Mutating a nanobody against a DUF402 domain-containing protein

A glutamate sits on a helix of the target, a DUF402 domain-containing protein from the TACK group, with its negative charge right beside a patch of leucine and isoleucine side chains. The binder is a nanobody modelled against this patch. Every structure and binding effect here is computed rather than measured.

Target: MTSWDYLFRRKDNAVGEVAGIESSKIEIYVYPEHFDKIRIGSIFLINSDDVKPIGLVLRLAHTSRYGSFTPMRMTRSEIQRAYPDLEKYHMFVSTIIYTSHLGRDQKIRHFRASAPRLHDLVYLVNDKELLDAFFRPEMWDFNFLRYFFDEGAGVLEFRDFLYTHKEYFQSREAEKEEILEAMINSLLTSSVDLRLILQEIGEILGW

Starting nanobody: EVQLVESGGGLVQAGGSLRLSCVASGINFKLKFMAWYRQPPGNERDWVATIGGGRTYYADSVKGRFTVSRDNAKNTLYLQMNSLEPEDTATYYCWDILRDIWGQGTLVTVSS

In silico complex, binder last:
């Protein structure tokens, strides 16, 4: 049985859809009702036909596709009265880094496979069982962080990643040495300053 | 509690060699990921070398001259420093990455 099939049975579970692909960076149109759940470091699963790409949110944008947008110099309530349909032109966009995939064998691997297609539905990986499968596919494995840093993440985005998954990591405190070992091993070859990484882990997780 | 103690620093002529040691206190203490840093007078700590995951890594400024190694039976980390230059003058620190524990440092002075 695949624990992932439940996620796909209802398209209402989707938080967005693929809007663009540039190498390892994937743009996601995020549905407005789900945007407040999305943070830097959130993990997205893309329901493609073959292997299913997985990525980490690097950037979030709330913008307008309204072609003549001009600063209004109005309060929120004044805008709502004068332009009640304005929010229909707002776009919520997430840029994710493609770091991992869910294979046909239902195992997660932290390397890229085939690209998704435009309009593929996108799902948030946020419950404990799914996060376990992502962070600990057979053993603790944080190689996705190396790709995240290589594609533009810095210590601040790493801090946001820790915040996003704070409750998960704190619930696994009994394994903190194994988790730290796996994270450090994944980052030994990166340009990231491990002293700053450890400072963020200590500050956010209390480890 | 784990403690790290560096030794082997001193005064040496340019072109000379020194071997630094970092001894970890504690029985059956695992040294998995360890690093050497150095702090030149009046400057911040700079990374020198790292050992862990079966690999070693070096800052460009010391590649080919410095070698990090360890003796797990003695819980000791080593830094072999050859072809020393005056710019290598610094207090050298060992760092246990996983435990975020630093030693007190050992001073290396390289005279011209």
């Amino acid at each position: 049985m695949t624990s992932w099939d439940y996620l796909f049975r209802r398209k209402d579970n989707a938080v967005g859809e693929v809007a663009g692909i540039e190498s390892s960076k994937i743009e996601i149109y995020v549905y407005p009702e789900h945007f407040d759940k999305i943070r830097i470091g959130s993990i997205f699963l893309i329901n493609s036909d073959d292997v299913k790409p997985i990525g980490l949110v690097l950037r979030l944008a709330h913008t307008s596709r309204y072609g003549s947008f001009t600063p209004m110099r109005m309060t929120r309530s004044e805008i709502q009265r004068a332009y009640p349909d304005l929010e229909k032109y707002h776009m919520f966009v997430s840029t994710i880094i493609y770091t991992s995939h869910l294979g046909r064998d239902q195992k997660i691997r932290h390397f890229r496979a085939s690209a998704p297609r435009l309009h593929d539905l996108v799902y948030l990986v946020n419950d404990k069982e799914l996060l376990d499968a992502f962070f600990r596919p057979e053993m603790w494995d944080f190689n996705f962080l190396r790709y995240f840093f290589d594609e533009g993440a810095g210590v601040l985005e790493f801090r946001d990643f820790l915040y996003t998954h704070k409750e998960y990591f704190q619930s696994r405190e009994a394994e903190k040495e194994e988790i730290l070992e796996a994270m450090i091993n994944s980052l030994l070859t990166s340009s990231v300053d491990l002293r700053l990484i450890l400072q963020e882990i200590g500050e956010i997780l209390g480890w | 509690e784990v403690q790290l103690v560096e030794s082997g620093g001193g005064l040496v002529q340019a072109g000379g060699s020194l071997r630094l040691s970092c001894v970890a206190s504690g029985i059956n203490f695992k040294l998995k990921f360890m690093a050497w840093y150095r702090q030149p007078p009046g400057n911040e700590r700079d990374w020198v070398a790292t050992i862990g995951g079966g690999r070693t890594y070096y800052a460009d400024s010391v590649k080919g001259r410095f070698t990090v190694s360890r003796d797990n039976a003695k819980n000791t980390l080593y830094l072999q420093m050859n072809s020393l230059e005056p710019e290598d003058t610094a207090t050298y620190y060992c760092w246990d990455i996983l435990r975020d524990i630093w030693g007190q440092g050992t001073l290396v002075t390289v005279s011209s």

Numbering runs sequentially along each chain, not by an antibody scheme. The glutamate is E181. Mutations are always in the binder, and each candidate is compared with the parent sequence, the best design so far.

In the binder, F33 in CDR1 packs against the target's E181, I184, N185 and L188, Y57 in CDR2 lies on L188 and T189, and D100 in CDR3 grazes L198. After F33I, Y57V and D100N, does the nanobody bind more or less avidly?

Prediction: Much more avidly, it seems, and this candidate becomes the parent sequence. I33 keeps E181 and I184, V57 only brushes its partners, and N100 settles against L198. Smaller side chains may seat better, and a neutral amide may suit leucine better than a charge, but no mutation can be credited alone.

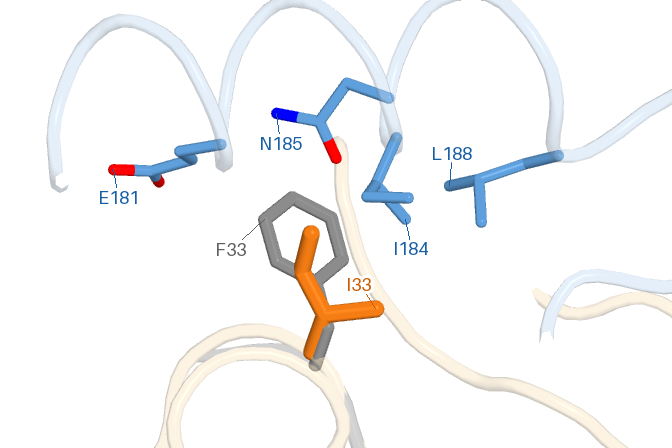
F33I near target E181, I184, N185 and L188, with the old side chain gray, the new one orange and target residues blue. Here and below, any dashes link polar atoms that lie close in one sampled model; the text follows the consensus of the predictions, so the two can differ.

The binder's L98, in CDR3, rests on the target's L180, E181 and I184. Is L98N likely to strengthen binding?

Prediction: No, it probably weakens it greatly. No reliable pose emerges, plausibly because a polar amide is a poor substitute for leucine on this greasy surface.

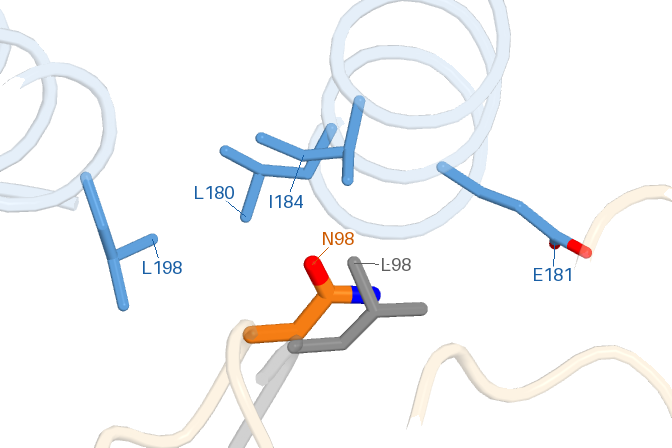
L98N, laid onto the parent's pose, with target L180, E181, I184 and L198.

The binder's V57 only brushes the target's L188 and T189. True or false: with V57P, the nanobody no longer binds as well as the parent sequence.

Prediction: False; it should bind about as well, and V57 stays. Proline still grazes L188, suggesting that this peripheral position accepts either small nonpolar residue.

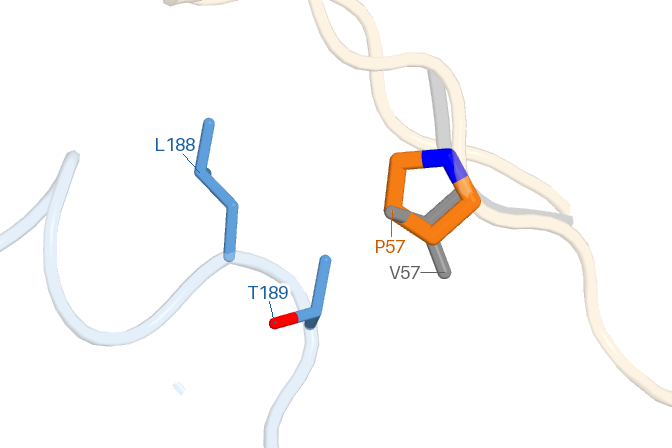
V57P beside target L188 and T189.

The binder's K32, in CDR1, forms a salt bridge with the target's E181. T50 skims L188, and I97 skims I184, L194 and L198. Might you tell me whether K32Y, T50H and I97M make a weaker binder?

Prediction: Yes, a far weaker one, with no dependable pose. Tyrosine cannot form the salt bridge, though the other mutations may share the blame.

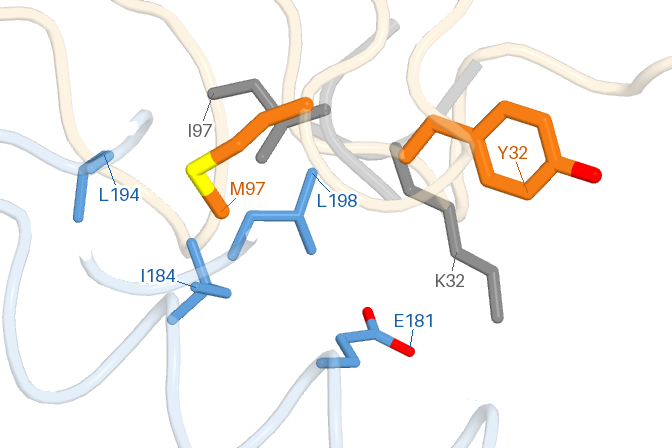
I97M and K32Y, laid onto the parent's pose, with target E181, I184, L194 and L198.

Beside that salt bridge, the binder's I33 contacts the target's E181 and I184, as does L98. After K32Y, I33A and L98K, is binding more or less avid?

Prediction: Far less avid, it seems. The placement becomes uncertain, perhaps because a charge pair and hydrophobic packing are removed together.

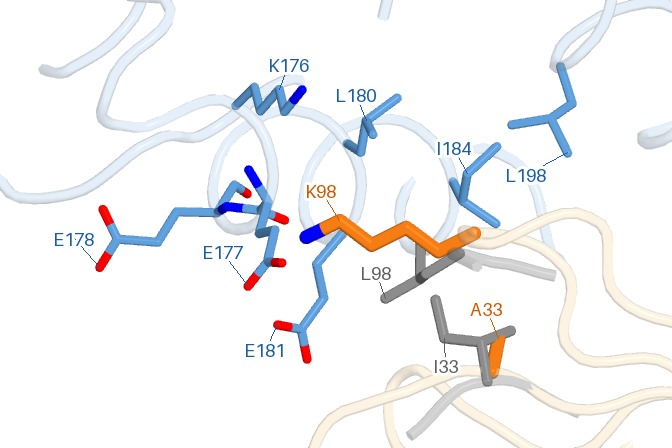
L98K and I33A, laid onto the parent's pose, with target K176, E177, E178, L180, E181, I184 and L198.

The binder's R55, in CDR2, lies against the target's L188 and T189. Is R55Y likely to improve binding?

Prediction: No, it probably makes it much worse. Tyrosine hardly reaches L188 and loses T189. Arginine's flexible chain may follow this target loop better than a rigid ring.

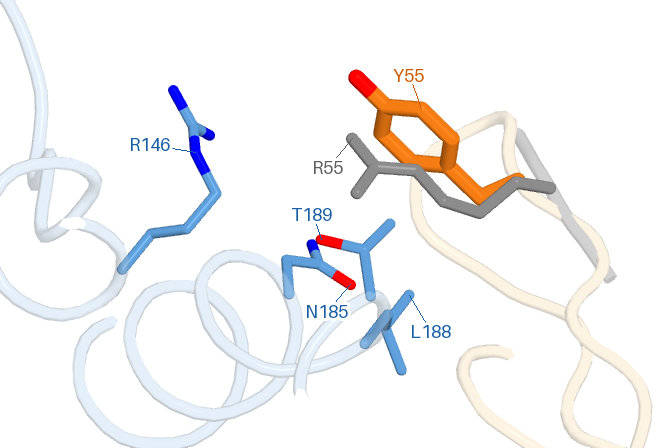
R55Y with target R146, N185, L188 and T189.

The binder's G52, in CDR2, sits lightly by the target's N185 and L188, while R55 covers the neighbouring loop and L98 the helix. True or false: G52K, R55I and L98S leave the nanobody binding less well.

Prediction: True, much less well, and without a trustworthy pose. Serine offers little hydrophobic surface and lysine may crowd position 52, but their effects cannot be separated.

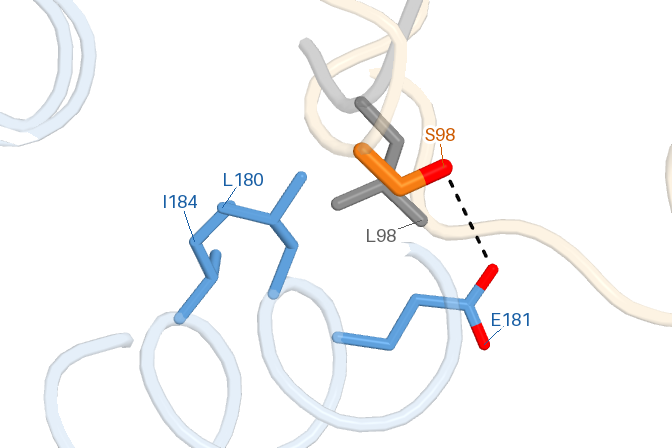
L98S with target L180, E181 and I184.

The backbone of the binder's G53 hydrogen-bonds to the target's N185, while V57 and I97 make glancing contacts. I wonder whether G53H, V57Y and I97M weaken the binder?

Prediction: Yes, severely. No convincing pose is found. Histidine might disturb a backbone shape that glycine permits, although it is not tested alone.

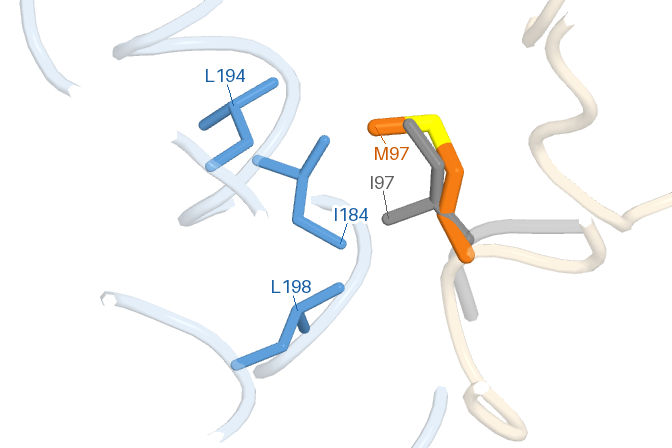
I97M with target I184, L194 and L198.

The binder's G52 has no side chain and only approaches the target's N185 and L188. After G52N, does the nanobody hold on more or less avidly?

Prediction: Much less avidly, apparently. N52 grazes E181 and N185, and the binder's T50 now presses on L188. The added side chain may shift how CDR2 sits.

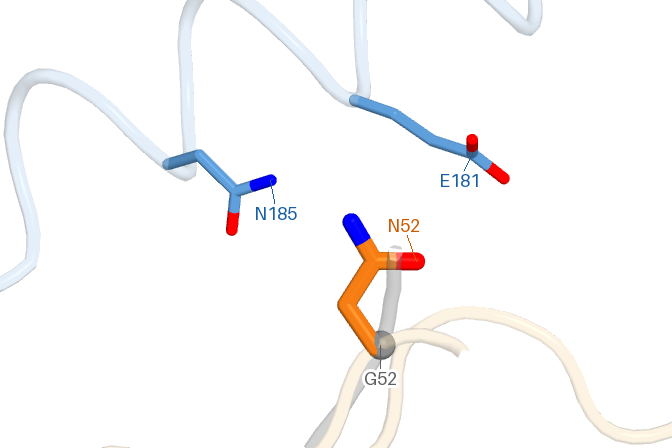
G52N, with the old binder laid onto the new pose, near target E181 and N185.

The binder's N100 rests against the target's L198. Is N100W likely to strengthen binding?

Prediction: No, it probably weakens it sharply. The model cannot place the nanobody reliably. Tryptophan's chemistry suits leucine, but its bulk may not fit here.

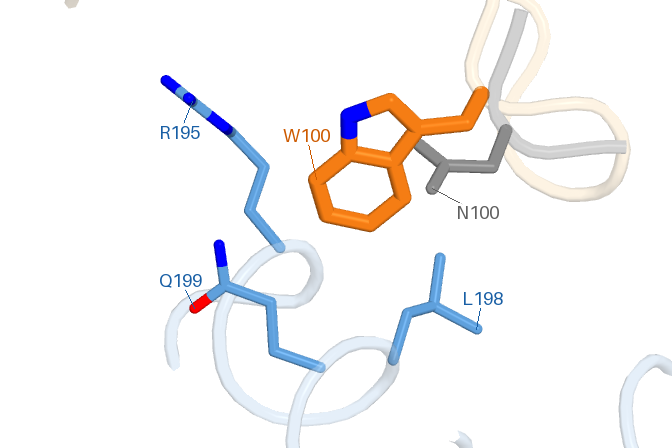
N100W with target R195, L198 and Q199.

The binder's W95, in CDR3, spans the target's L194, R195 and L198, with I97 loosely alongside and R55 over at L188 and T189. True or false: with R55D, W95Y and I97W, the nanobody falls behind its parent.

Prediction: True, far behind, with no settled pose. Charge reversal at 55, a smaller ring at 95 and crowding at 97 could each contribute.

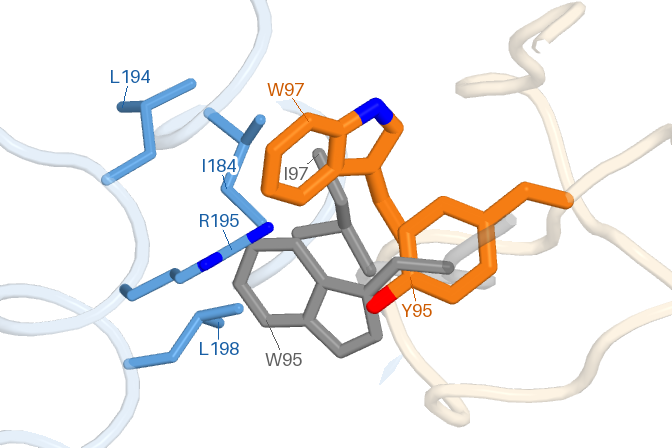
I97W and W95Y with target I184, L194, R195 and L198.

The binder's I33 and L98 both pack against the target's I184, which I97 just brushes. Could you tell me whether I33L, I97R and L98I make a weaker binder?

Prediction: Yes, much weaker, and its position is unresolved. A charged arginine among leucines is the obvious suspect, though the subtler shape changes may matter too.

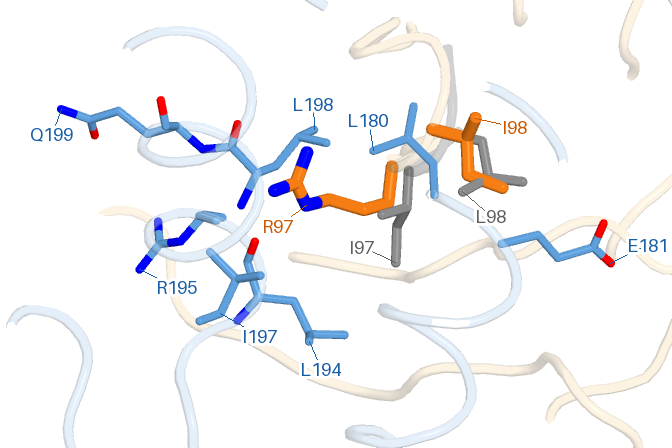
I97R and L98I, laid onto the parent's pose, with target L180, E181, L194, R195, I197, L198 and Q199.

The binder's F29, in CDR1, makes no lasting contact with the target. After F29P, is binding more or less avid?

Prediction: More avid, it seems, and this candidate becomes the parent sequence. P29 also stays clear of the target, so its contacts do not explain the gain. Proline may steady the loop carrying K32 and I33.

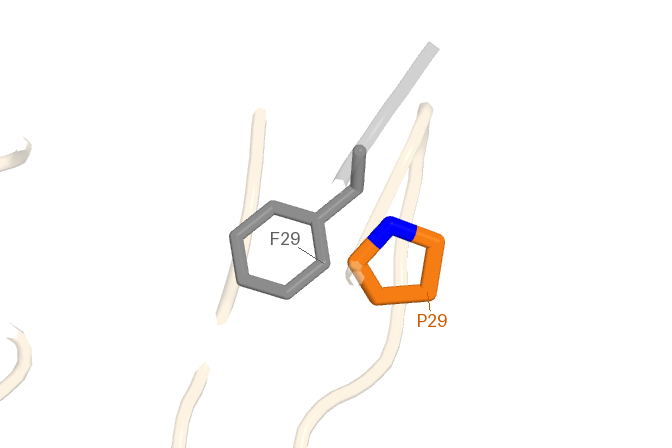
F29P, with no target residue close enough to be drawn.

The binder's G52 still lies just within reach of the target's N185 and L188. Is G52Y likely to tighten binding?

Prediction: No, it probably loosens it greatly. Y52 hydrogen-bonds to E181 and packs against E181, N185 and L188, and the binder's R55 gains a hydrogen bond to N185. However, L98 loses its packing on I184. As with asparagine, a side chain here may shift the fit, at a cost the new contacts do not repay.

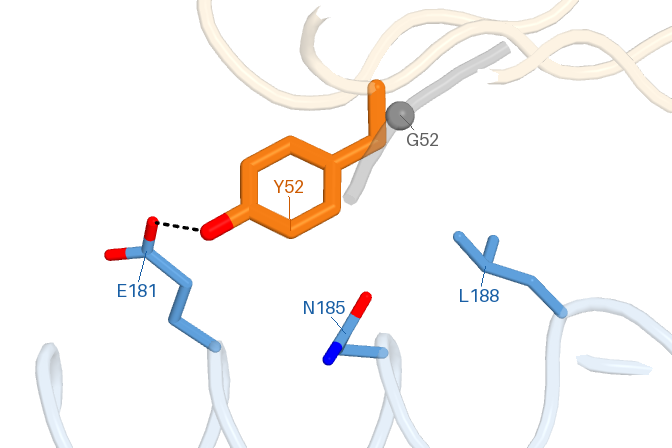
G52Y with target E181, N185 and L188.

In the current parent, I97 is nestled against the target's I184 and L198. True or false: with I97E, the nanobody no longer binds as well.

Prediction: True, it should bind far less well. No credible pose results, probably because burying a carboxylate between hydrophobic side chains is costly.

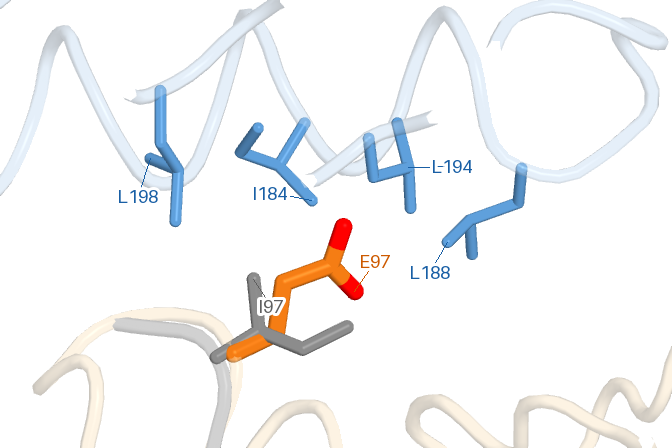
I97E, laid onto the parent's pose, with target I184, L188, L194 and L198.

The binder's R55 now leans on the target's L188, while I97 and L98 flank I184. I was wondering whether R55V, I97V and L98G make this a weaker binder?

Prediction: Yes, far weaker, with no clear placement. Every mutation shortens a contacting side chain, which may leave the hydrophobic patch poorly covered.

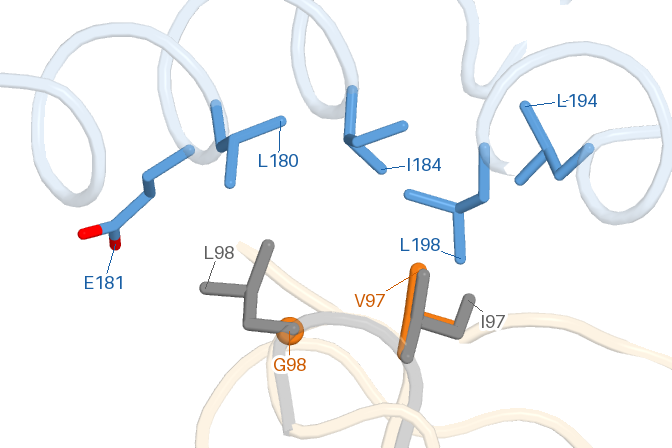
I97V and L98G, laid onto the parent's pose, with target L180, E181, I184, L194 and L198.

The binder's N100 now only skims the target's L198. After N100F, does the nanobody bind more or less avidly?

Prediction: Much less avidly, it seems, and the pose is again uncertain. Together with the tryptophan result, this suggests that position 100 accommodates large rings poorly.

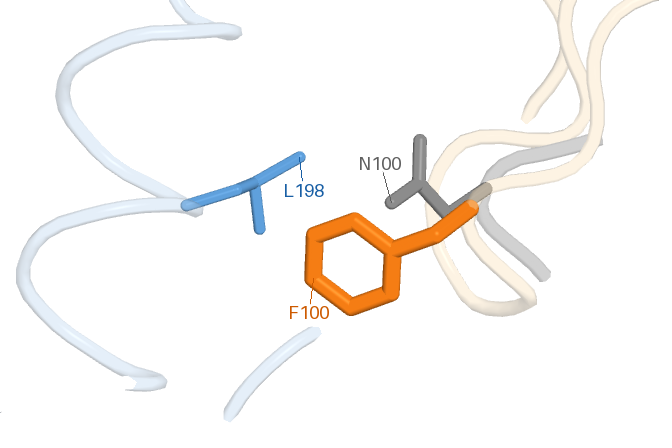
N100F beside target L198.

The best design overall carries F29P, F33I, Y57V and D100N. It has a confidently modelled interface and is predicted to bind far better than the start.

Final nanobody: EVQLVESGGGLVQAGGSLRLSCVASGINPKLKIMAWYRQPPGNERDWVATIGGGRTVYADSVKGRFTVSRDNAKNTLYLQMNSLEPEDTATYYCWDILRNIWGQGTLVTVSS

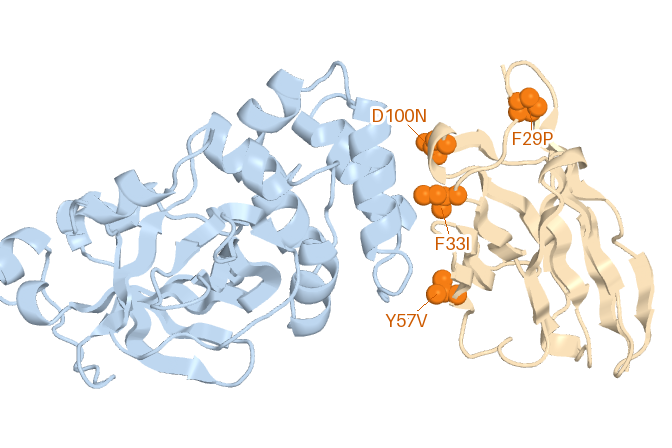
The whole final complex, with the target pale blue, the binder pale orange and side chains that differ from the start as orange spheres.

What does this target want from a binder? The predictions favor aliphatic side chains at binder positions 33, 97 and 98, gathered around the target's I184, with a lysine at 32 to pair with E181. W95 covers L194, R195 and L198, and the framework's Y37 and W102 lie against R195, though none of these aromatics is tested alone. Toward L188, the predictions favor arginine at 55 and a small nonpolar residue at 57. They also favor glycine at 52, a small neutral residue at 100 and, away from the interface, proline at 29. They argue against polar or charged replacements at 97 and 98, large rings at 55 and 100, and adding a side chain at 52, even one that makes new contacts.